The target is a MerR family transcriptional regulator from Myxococcia, or possibly one domain of it: MSRRVRITEVLTFLGVDRGELLESLREEGLFEADELPPEEAEELRVAAVLMQDLGVNAAGVEVVLRLRRRLMLLQGAAEEALRRRALDERGPRRR

The starting binder is a nanobody (VHH): DVQLQASGGGSVQAGGSLRLSCVASQNIAGFLLLGWYRQVPGSQRERVALIFEGLIIYAGSVEGRFTISRDNAKNSIYLQMNNLKPEDSAVYYCRAIDRGFYWGQGTQVTVSS

The two are predicted to dock like this:
Amino acid sequence: MSRRVRITEVLTFLGVDRGELLESLREEGLFEADELPPEEAEELRVAAVLMQDLGVNAAGVEVVLRLRRRLMLLQGAAEEALRRRALDERGPRRR
Amino acid sequence: DVQLQASGGGSVQAGGSLRLSCVASQNIAGFLLLGWYRQVPGSQRERVALIFEGLIIYAGSVEGRFTISRDNAKNSIYLQMNNLKPEDSAVYYCRAIDRGFYWGQGTQVTVSS
Repeated sequence: MSRRVRITEVLTFLGVDRGELLESLREEGLFEADELPPEEAEELRVAAVLMQDLGVNAAGVEVVLRLRRRLMLLQGAAEEALRRRALDERGPRRR
Repeated sequence: DVQLQASGGGSVQAGGSLRLSCVASQNIAGFLLLGWYRQVPGSQRERVALIFEGLIIYAGSVEGRFTISRDNAKNSIYLQMNNLKPEDSAVYYCRAIDRGFYWGQGTQVTVSS
């Protein structure tokens, strides 16, 4: 993570009155640091949508974020395995 | 800063159809949320239809009658509204979220009995 984002900057871009949202998330153990790597900044934006636009409470956000992370890991592993298989079968090629 | 311009509102009889459009000032392909809300005077804005994380989510009152779609080449989001009812009368707003959140200007929809 070469770039970290201050949590206050993410909240500012998401709008006013985000203090209660952040407090609820921190009660669930989420987003406790003051600076976030880019992937956690994206998770905070997802959390804000879940709470504000979809009415999910902070406990539900924790569940969704954990499932989302597992899905992304599985998708990444599958993509890498397919990419390696293609390279092994064909050898290096100029694009 | 993203600007959103909604259009396509108007007056129709119950049972009729309208199509709303919202044009964004920049590329929408990577946006976290794109959608439509509506508001009647004296009430809070209510969710109508959203595209979020590749999922399409409708309010129960419009499911089966409204269809949200997007055209990334035109930076546009649409709401096809069929079988309109008087309770669908409202100002409709488009909404977008990427790193920040944005609302469009409203477009009025009026459905007569």

The site is a largely helical surface, where the target's hydrophobic Phe13, Leu14, Val46, Val49, Leu50 and Leu54 lie among its charged Glu42, Arg45, Asp53 and Arg68. Residues are numbered sequentially along each chain, with no antibody scheme. All structures and binding outcomes here come from a prediction model, and none has been measured.

At the start, the nanobody's CDR1 sets Leu32 against target Arg45, Val46 and Val49, and Leu33 against target Asp53. In CDR2, Leu50, Phe52 and Ile57 gather around target Leu54, while Glu53 forms a salt bridge with target Arg68. CDR3 places Ile97 on target Val49 and Phe101 beside target Leu14. Target Asp53 also has polar partners in the nanobody: hydrogen bonds from framework Tyr37 and Arg47, and a salt bridge from Arg95. Each design is made from, and compared with, the best so far, called the incumbent.

Design 1 is Leu32Ile, in CDR1. Per the model, it probably does not alter affinity for the target. Isoleucine moves the branch closer to the backbone but keeps leucine's size and hydrophobicity. It retains the contacts with target Arg45, Val46 and Val49 and adds Glu42. An extra contact need not mean a better design, and the starting sequence remains the incumbent.

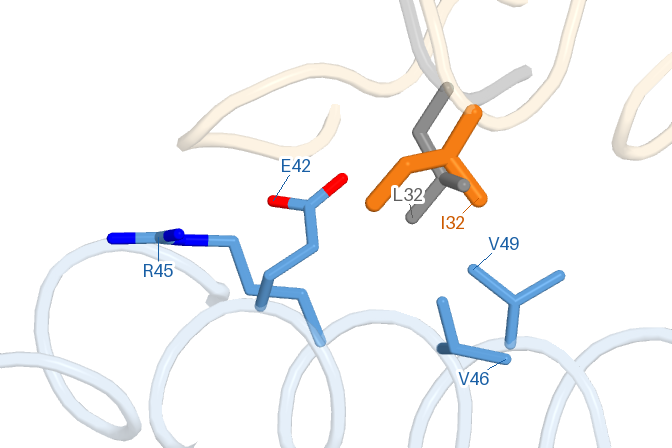
Leu32Ile, with the old side chain gray, the new one orange, and target Glu42, Arg45, Val46 and Val49 blue. Only one of the repeated predictions is pictured each time, with dashes for its possible hydrogen bonds; some don't hold up in repeat predictions, and the text doesn't count them.

Design 2 is Arg99Trp, in CDR3. Relative to the incumbent, it seems in the model to disfavor complex formation. The arginine only grazes target Phe13, Leu14 and Arg45, whereas tryptophan rests against Phe13 and Arg45, and binder Asp98 gains a backbone hydrogen bond to the latter. These apparent gains do not explain the result, and the mutation is dropped.

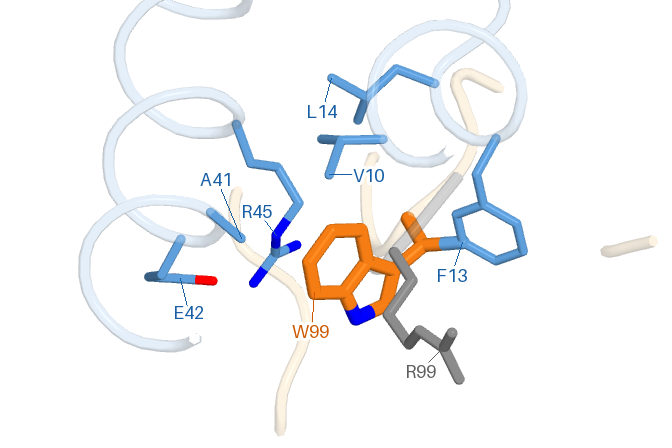
Arg99Trp near target Phe13, Leu14, Glu42 and Arg45.

Design 3, the Leu32Tyr variant, is compared with the incumbent, and its predicted binding is judged far worse. Tyrosine touches target Glu42 and Arg45 but gives up Val46 and Val49, the hydrophobic pair that leucine covers. The long, flat ring probably cannot settle where a compact aliphatic side chain does. Leucine stays.

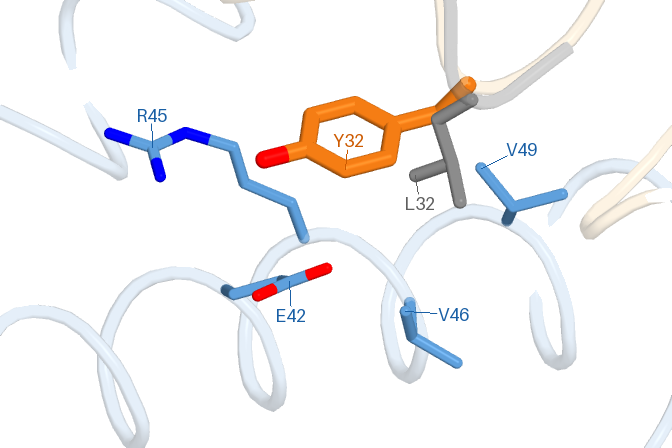
Leu32Tyr with target Glu42, Arg45, Val46 and Val49.

Design 4 is Ile97Val, in CDR3, and its predicted effect on binding is positive. Valine is one carbon smaller and still sits on target Val49. Around it, binder Leu33 now reaches target Val49, binder Arg95 lies against target Asp53, and binder Phe101 exchanges target Gly15 for Ala48. Trimming one side chain may let its neighbors seat more closely. This design becomes the incumbent.

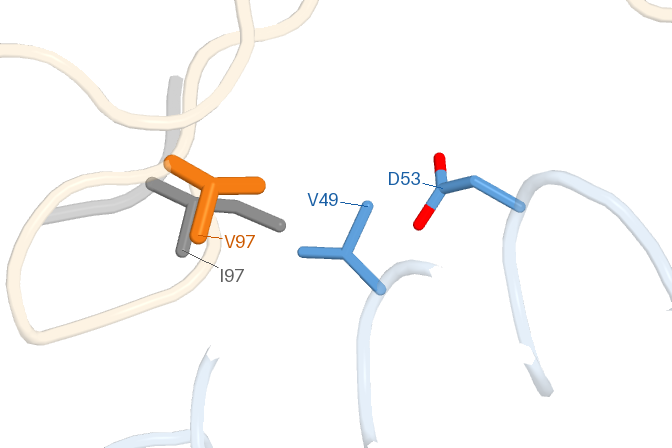
Ile97Val beside target Val49 and Asp53.

Design 5 turns to CDR2 with Leu50Glu. Engineered into the incumbent, this mutation is predicted to loosen binding greatly. The binder's leucine lies against target Leu54, and with glutamate the model finds no reliable arrangement of the complex. A likely reason is the cost of stripping water from a carboxylate beside a hydrophobic residue. The mutation is discarded.

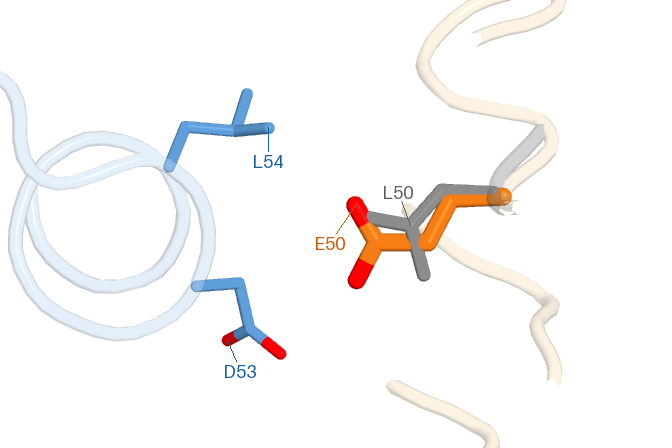
Leu50Glu, with the variant laid onto the earlier design's pose, near target Asp53 and Leu54.

Design 6 is Leu32Phe. Per the model, it probably lowers affinity by a wide margin. Phenylalanine keeps target Arg45 and Val46 but loses Val49, and binder Phe101 parts from target Gln52. Since this ring has no hydroxyl and fares poorly too, aromatic size and shape look like the problem it shares with tyrosine. The incumbent stands.

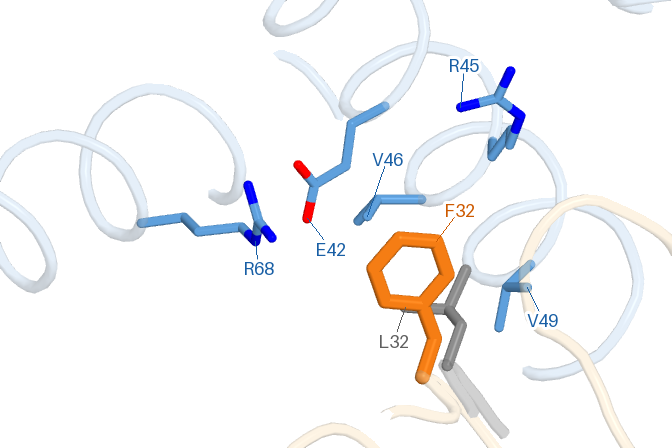
Leu32Phe among target Glu42, Arg45, Val46, Val49 and Arg68.

Design 7 is Val97Trp. Relative to the incumbent, it seems to strongly disfavor formation of the modelled complex. Valine fits against target Val49, but the tryptophan variant cannot be placed with confidence, so there are no new contacts to read. A position that benefits from losing a carbon plausibly has no room for an indole. Valine is kept.

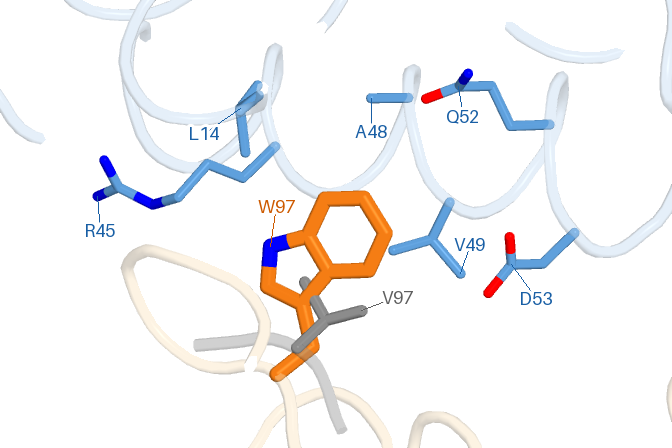
Val97Trp with target Leu14, Arg45, Ala48, Val49, Gln52 and Asp53.

Design 8, the Leu32Glu variant, is weighed against the incumbent, and its computed binding is judged much worse. Glutamate forms a salt bridge with target Arg45 but abandons Val46 and Val49. Some contacts appear elsewhere, yet binder Leu33, Arg47 and Phe52 lose their packing against target Val49, Leu54 and Leu50, respectively. An ion pair apparently cannot repay so much lost hydrophobic contact, and the design is set aside.

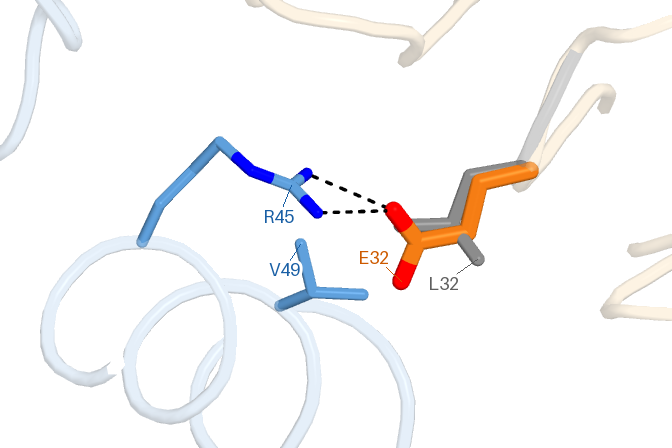
Leu32Glu, with the old binder laid onto the new pose, beside target Arg45 and Val49.

Design 9 is Leu33Tyr, at the next CDR1 position, and its predicted effect on binding is negative. Tyrosine touches target Val49 and Asp53 as leucine does, but binder Ile57 loses target Leu54. The larger ring may nudge the partners apart at CDR2 while gaining nothing locally. Leucine is retained.

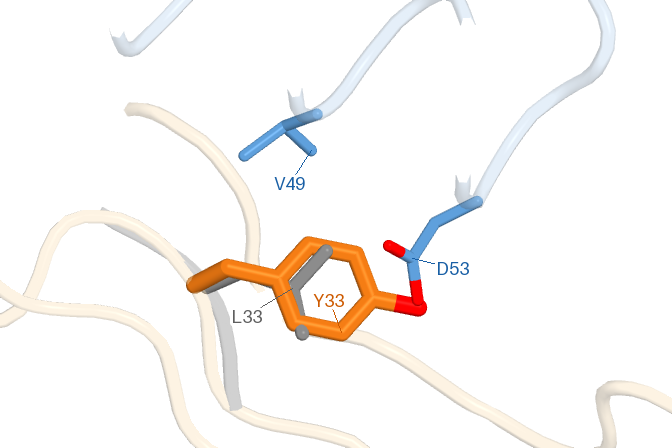
Leu33Tyr against target Val49 and Asp53.

Design 10 is Tyr102Trp, in CDR3. Built into the incumbent, the mutation is expected to preserve binding. Tyrosine only brushes target Phe13, and tryptophan has no consistent partner. Binder Arg99 also slips off target Phe13 without evident cost. Position 102 appears peripheral, and a tie leaves the incumbent in place.

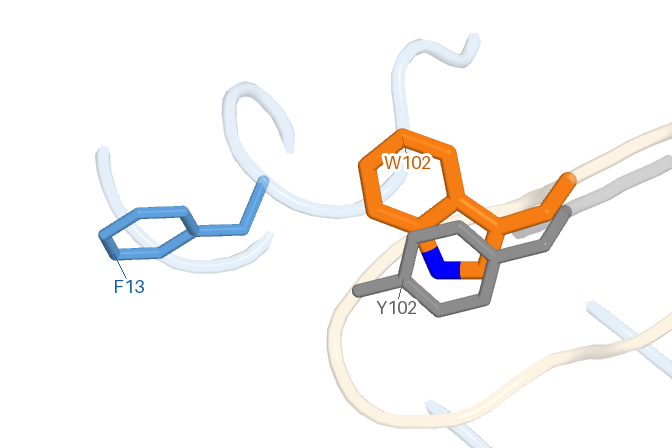
Tyr102Trp with target Phe13.

Design 11 is Arg99Pro. Per the model, it probably lowers affinity for the target. In this background both arginine and proline rest on target Phe13, so the contacts offer no explanation. Proline restricts the backbone and removes an amide hydrogen, either of which could disturb CDR3. It is not carried forward.

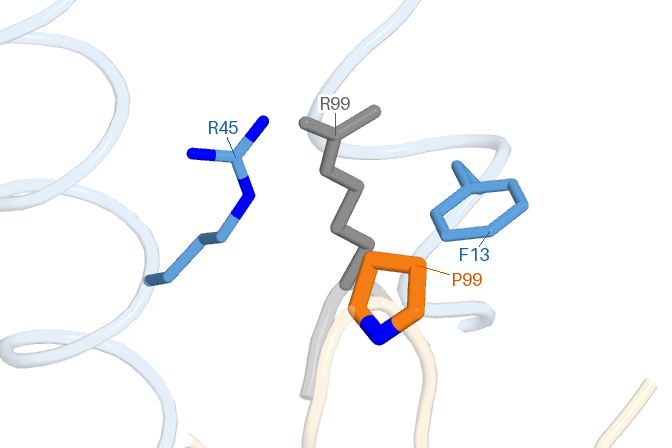
Arg99Pro near target Phe13 and Arg45.

Design 12 repeats Leu32Ile, now with Val97 in the binder. Relative to the incumbent, it seems to favor complex formation in the model. Isoleucine again adds target Glu42 to Arg45, Val46 and Val49, and this time binder Phe52 also reaches target Val46. The same mutation is neutral alongside Ile97, which suggests that the two positions influence each other through their fit around target Val49. The new incumbent carries Leu32Ile and Ile97Val.

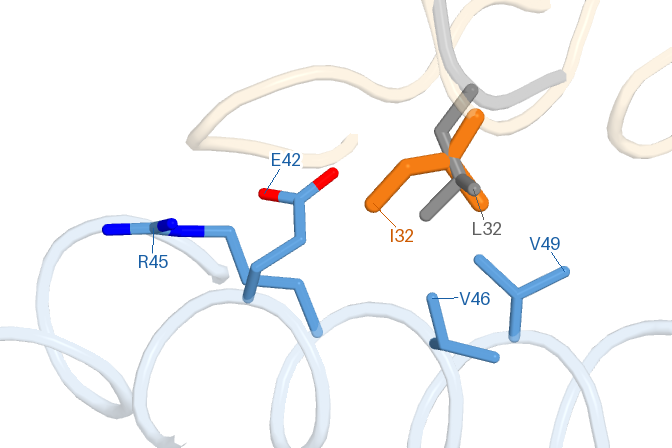
Leu32Ile amid target Glu42, Arg45, Val46 and Val49.

Design 13, the Arg99Met variant, is set against this incumbent, and its predicted binding is judged equivalent. Methionine keeps the contact with target Phe13, adds one with target Arg45, and removes a positive charge from that neighborhood. The chemistry sounds helpful but brings no clear gain, so arginine stays.

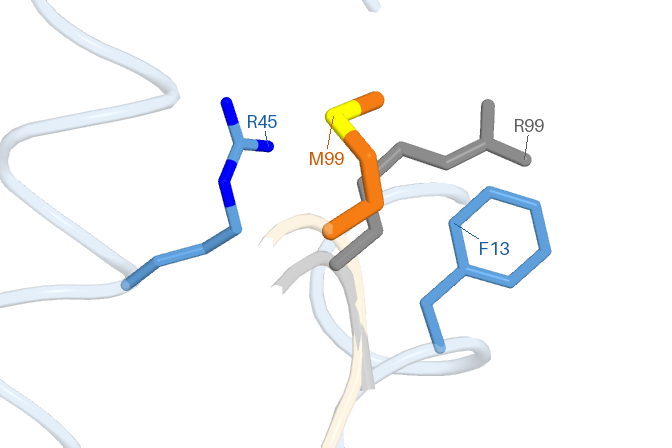
Arg99Met beside target Phe13 and Arg45.

Design 14 is Leu33Asp, and its computed effect on binding is strongly negative. Leucine spans target Val49 and Asp53, whereas the aspartate variant yields no trustworthy pose. In the incumbent's geometry, aspartate would take hydrophobic cover from the valine and put one negative charge beside another, a plausible double penalty. The mutation is rejected.

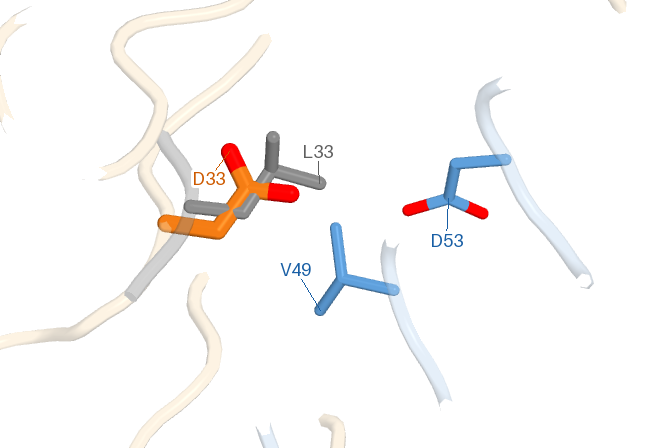
Leu33Asp with target Val49 and Asp53.

Design 15 is Phe52Tyr, in CDR2. Introduced into the incumbent, it is predicted to loosen binding sharply. Phenylalanine lies across target Val46, Val49, Leu50 and Leu54, and adding a single hydroxyl leaves the model unsure how the proteins meet. Those hydrocarbon side chains offer that group no hydrogen bond, and perhaps no space. Phenylalanine remains.

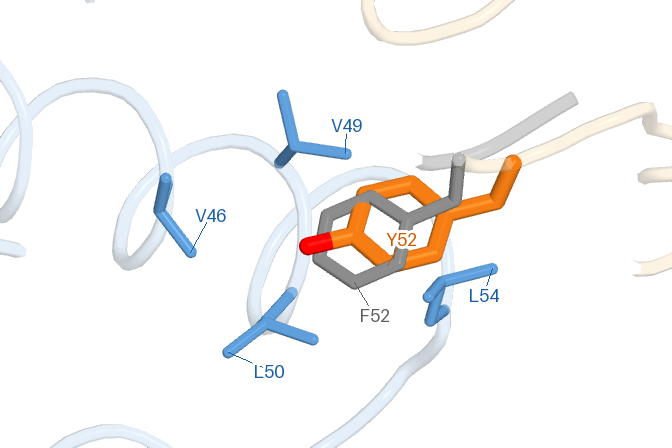
Phe52Tyr among target Val46, Val49, Leu50 and Leu54.

Design 16 is Leu33Ile. Per the model, it probably reduces affinity. Both isomers touch target Val49 and Asp53, so the contacts do not account for the difference. Branching next to the backbone may fit less well here than at position 32, a reminder that a substitution need not transfer even to the adjacent residue. The incumbent keeps Leu33.

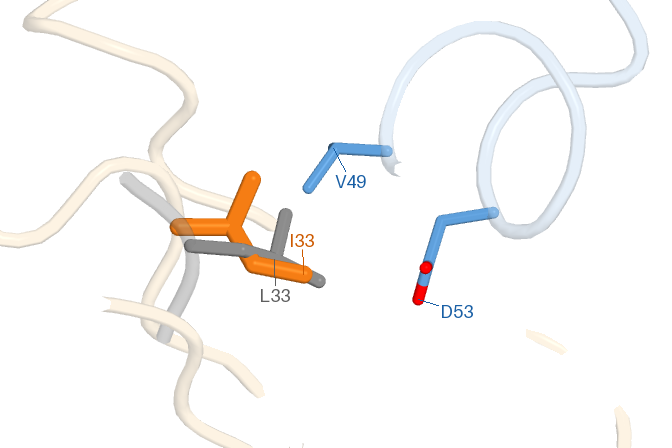
Leu33Ile beside target Val49 and Asp53.

Design 17 is Asp98Glu, in CDR3. Relative to the incumbent, it seems to leave predicted complex formation unaffected. Either acid makes only glancing contact with target Arg45, so the extra methylene apparently does not bring the charges into a useful pairing. Aspartate is kept.

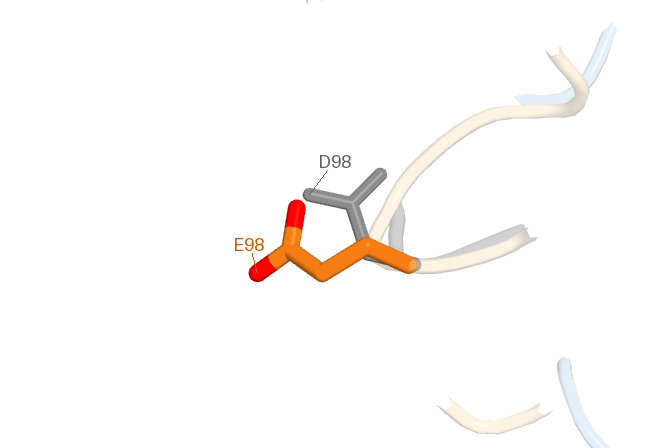
Asp98Glu, with no target residue close enough to be drawn.

Design 18, the Phe101Ala variant in CDR3, is compared with the incumbent, and its predicted binding is judged better. Phenylalanine touches target Leu14, Val16, Ala48, Val49 and Gln52, while alanine keeps only Leu14. The contacts alone do not explain the gain. One possibility is that the ring crowds this side of the interface, since touching many residues is no guarantee of fitting comfortably. Phe101Ala joins the incumbent.

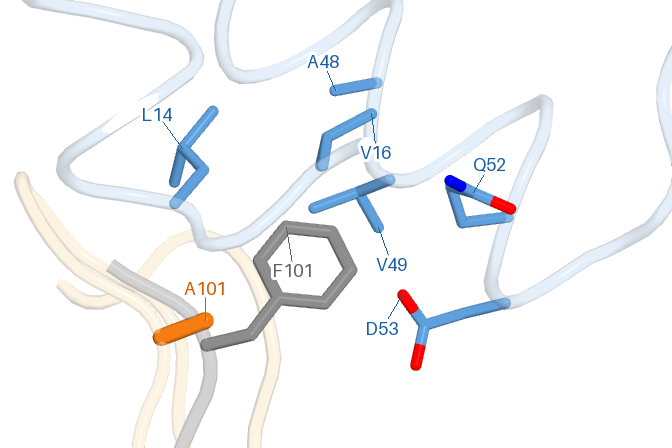
Phe101Ala with target Leu14, Val16, Ala48, Val49, Gln52 and Asp53.

Design 19 is Val97Tyr, and its predicted effect on binding is strongly negative. Tyrosine keeps target Val49, extends to target Leu14 and Arg45, and hydrogen bonds to that arginine's backbone. Meanwhile binder Ala101 loses target Leu14. As with tryptophan here, the bulk probably costs more in overall fit than new contacts can return. Valine stays.

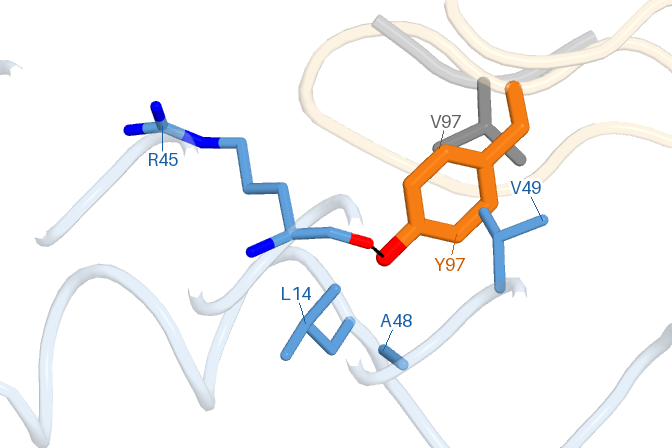
Val97Tyr near target Leu14, Arg45, Ala48 and Val49.

The best design overall is design 18, which combines Leu32Ile, Ile97Val and Phe101Ala. Its interface is modelled with confidence, and its predicted binding is far better than that of the starting nanobody.

Its sequence is: DVQLQASGGGSVQAGGSLRLSCVASQNIAGFILLGWYRQVPGSQRERVALIFEGLIIYAGSVEGRFTISRDNAKNSIYLQMNNLKPEDSAVYYCRAVDRGAYWGQGTQVTVSS

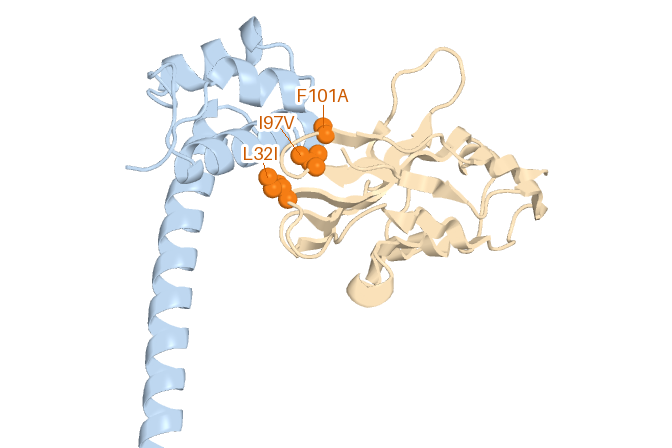
The final complex, with the target pale blue, the binder pale orange, and the side chains from Leu32Ile, Ile97Val and Phe101Ala as orange spheres.

Against this target, the predictions favor closely fitted hydrophobic side chains around target Val49, supplied by binder positions 32, 33, 52 and 97. Position 32 does best with a branched aliphatic residue, with isoleucine ahead of leucine once Val97 is present. Position 33 prefers leucine, even over its isomer. Position 52 favors phenylalanine over tyrosine for covering target Val46, Val49, Leu50 and Leu54. In CDR3, smaller residues win at two places: valine at 97 and alanine at 101.

The favored design also keeps its polar contacts, with binder Tyr37, Arg47 and Arg95 holding target Asp53, and binder Glu53 paired with target Arg68. These positions are never mutated, nor is binder Ile57 on target Leu54, so their value is inferred from the modelled structure alone. Binder positions 98 and 102 tolerate the conservative changes tried, and 99 accepts methionine but not tryptophan or proline.

The predictions argue against aromatic rings at binder positions 32, 33 and 97, acids at 32, 33 and 50, and a hydroxyl on the ring at 52. They favor keeping the compact hydrophobic fit, even where a bulkier or charged residue offers a new hydrogen bond or salt bridge.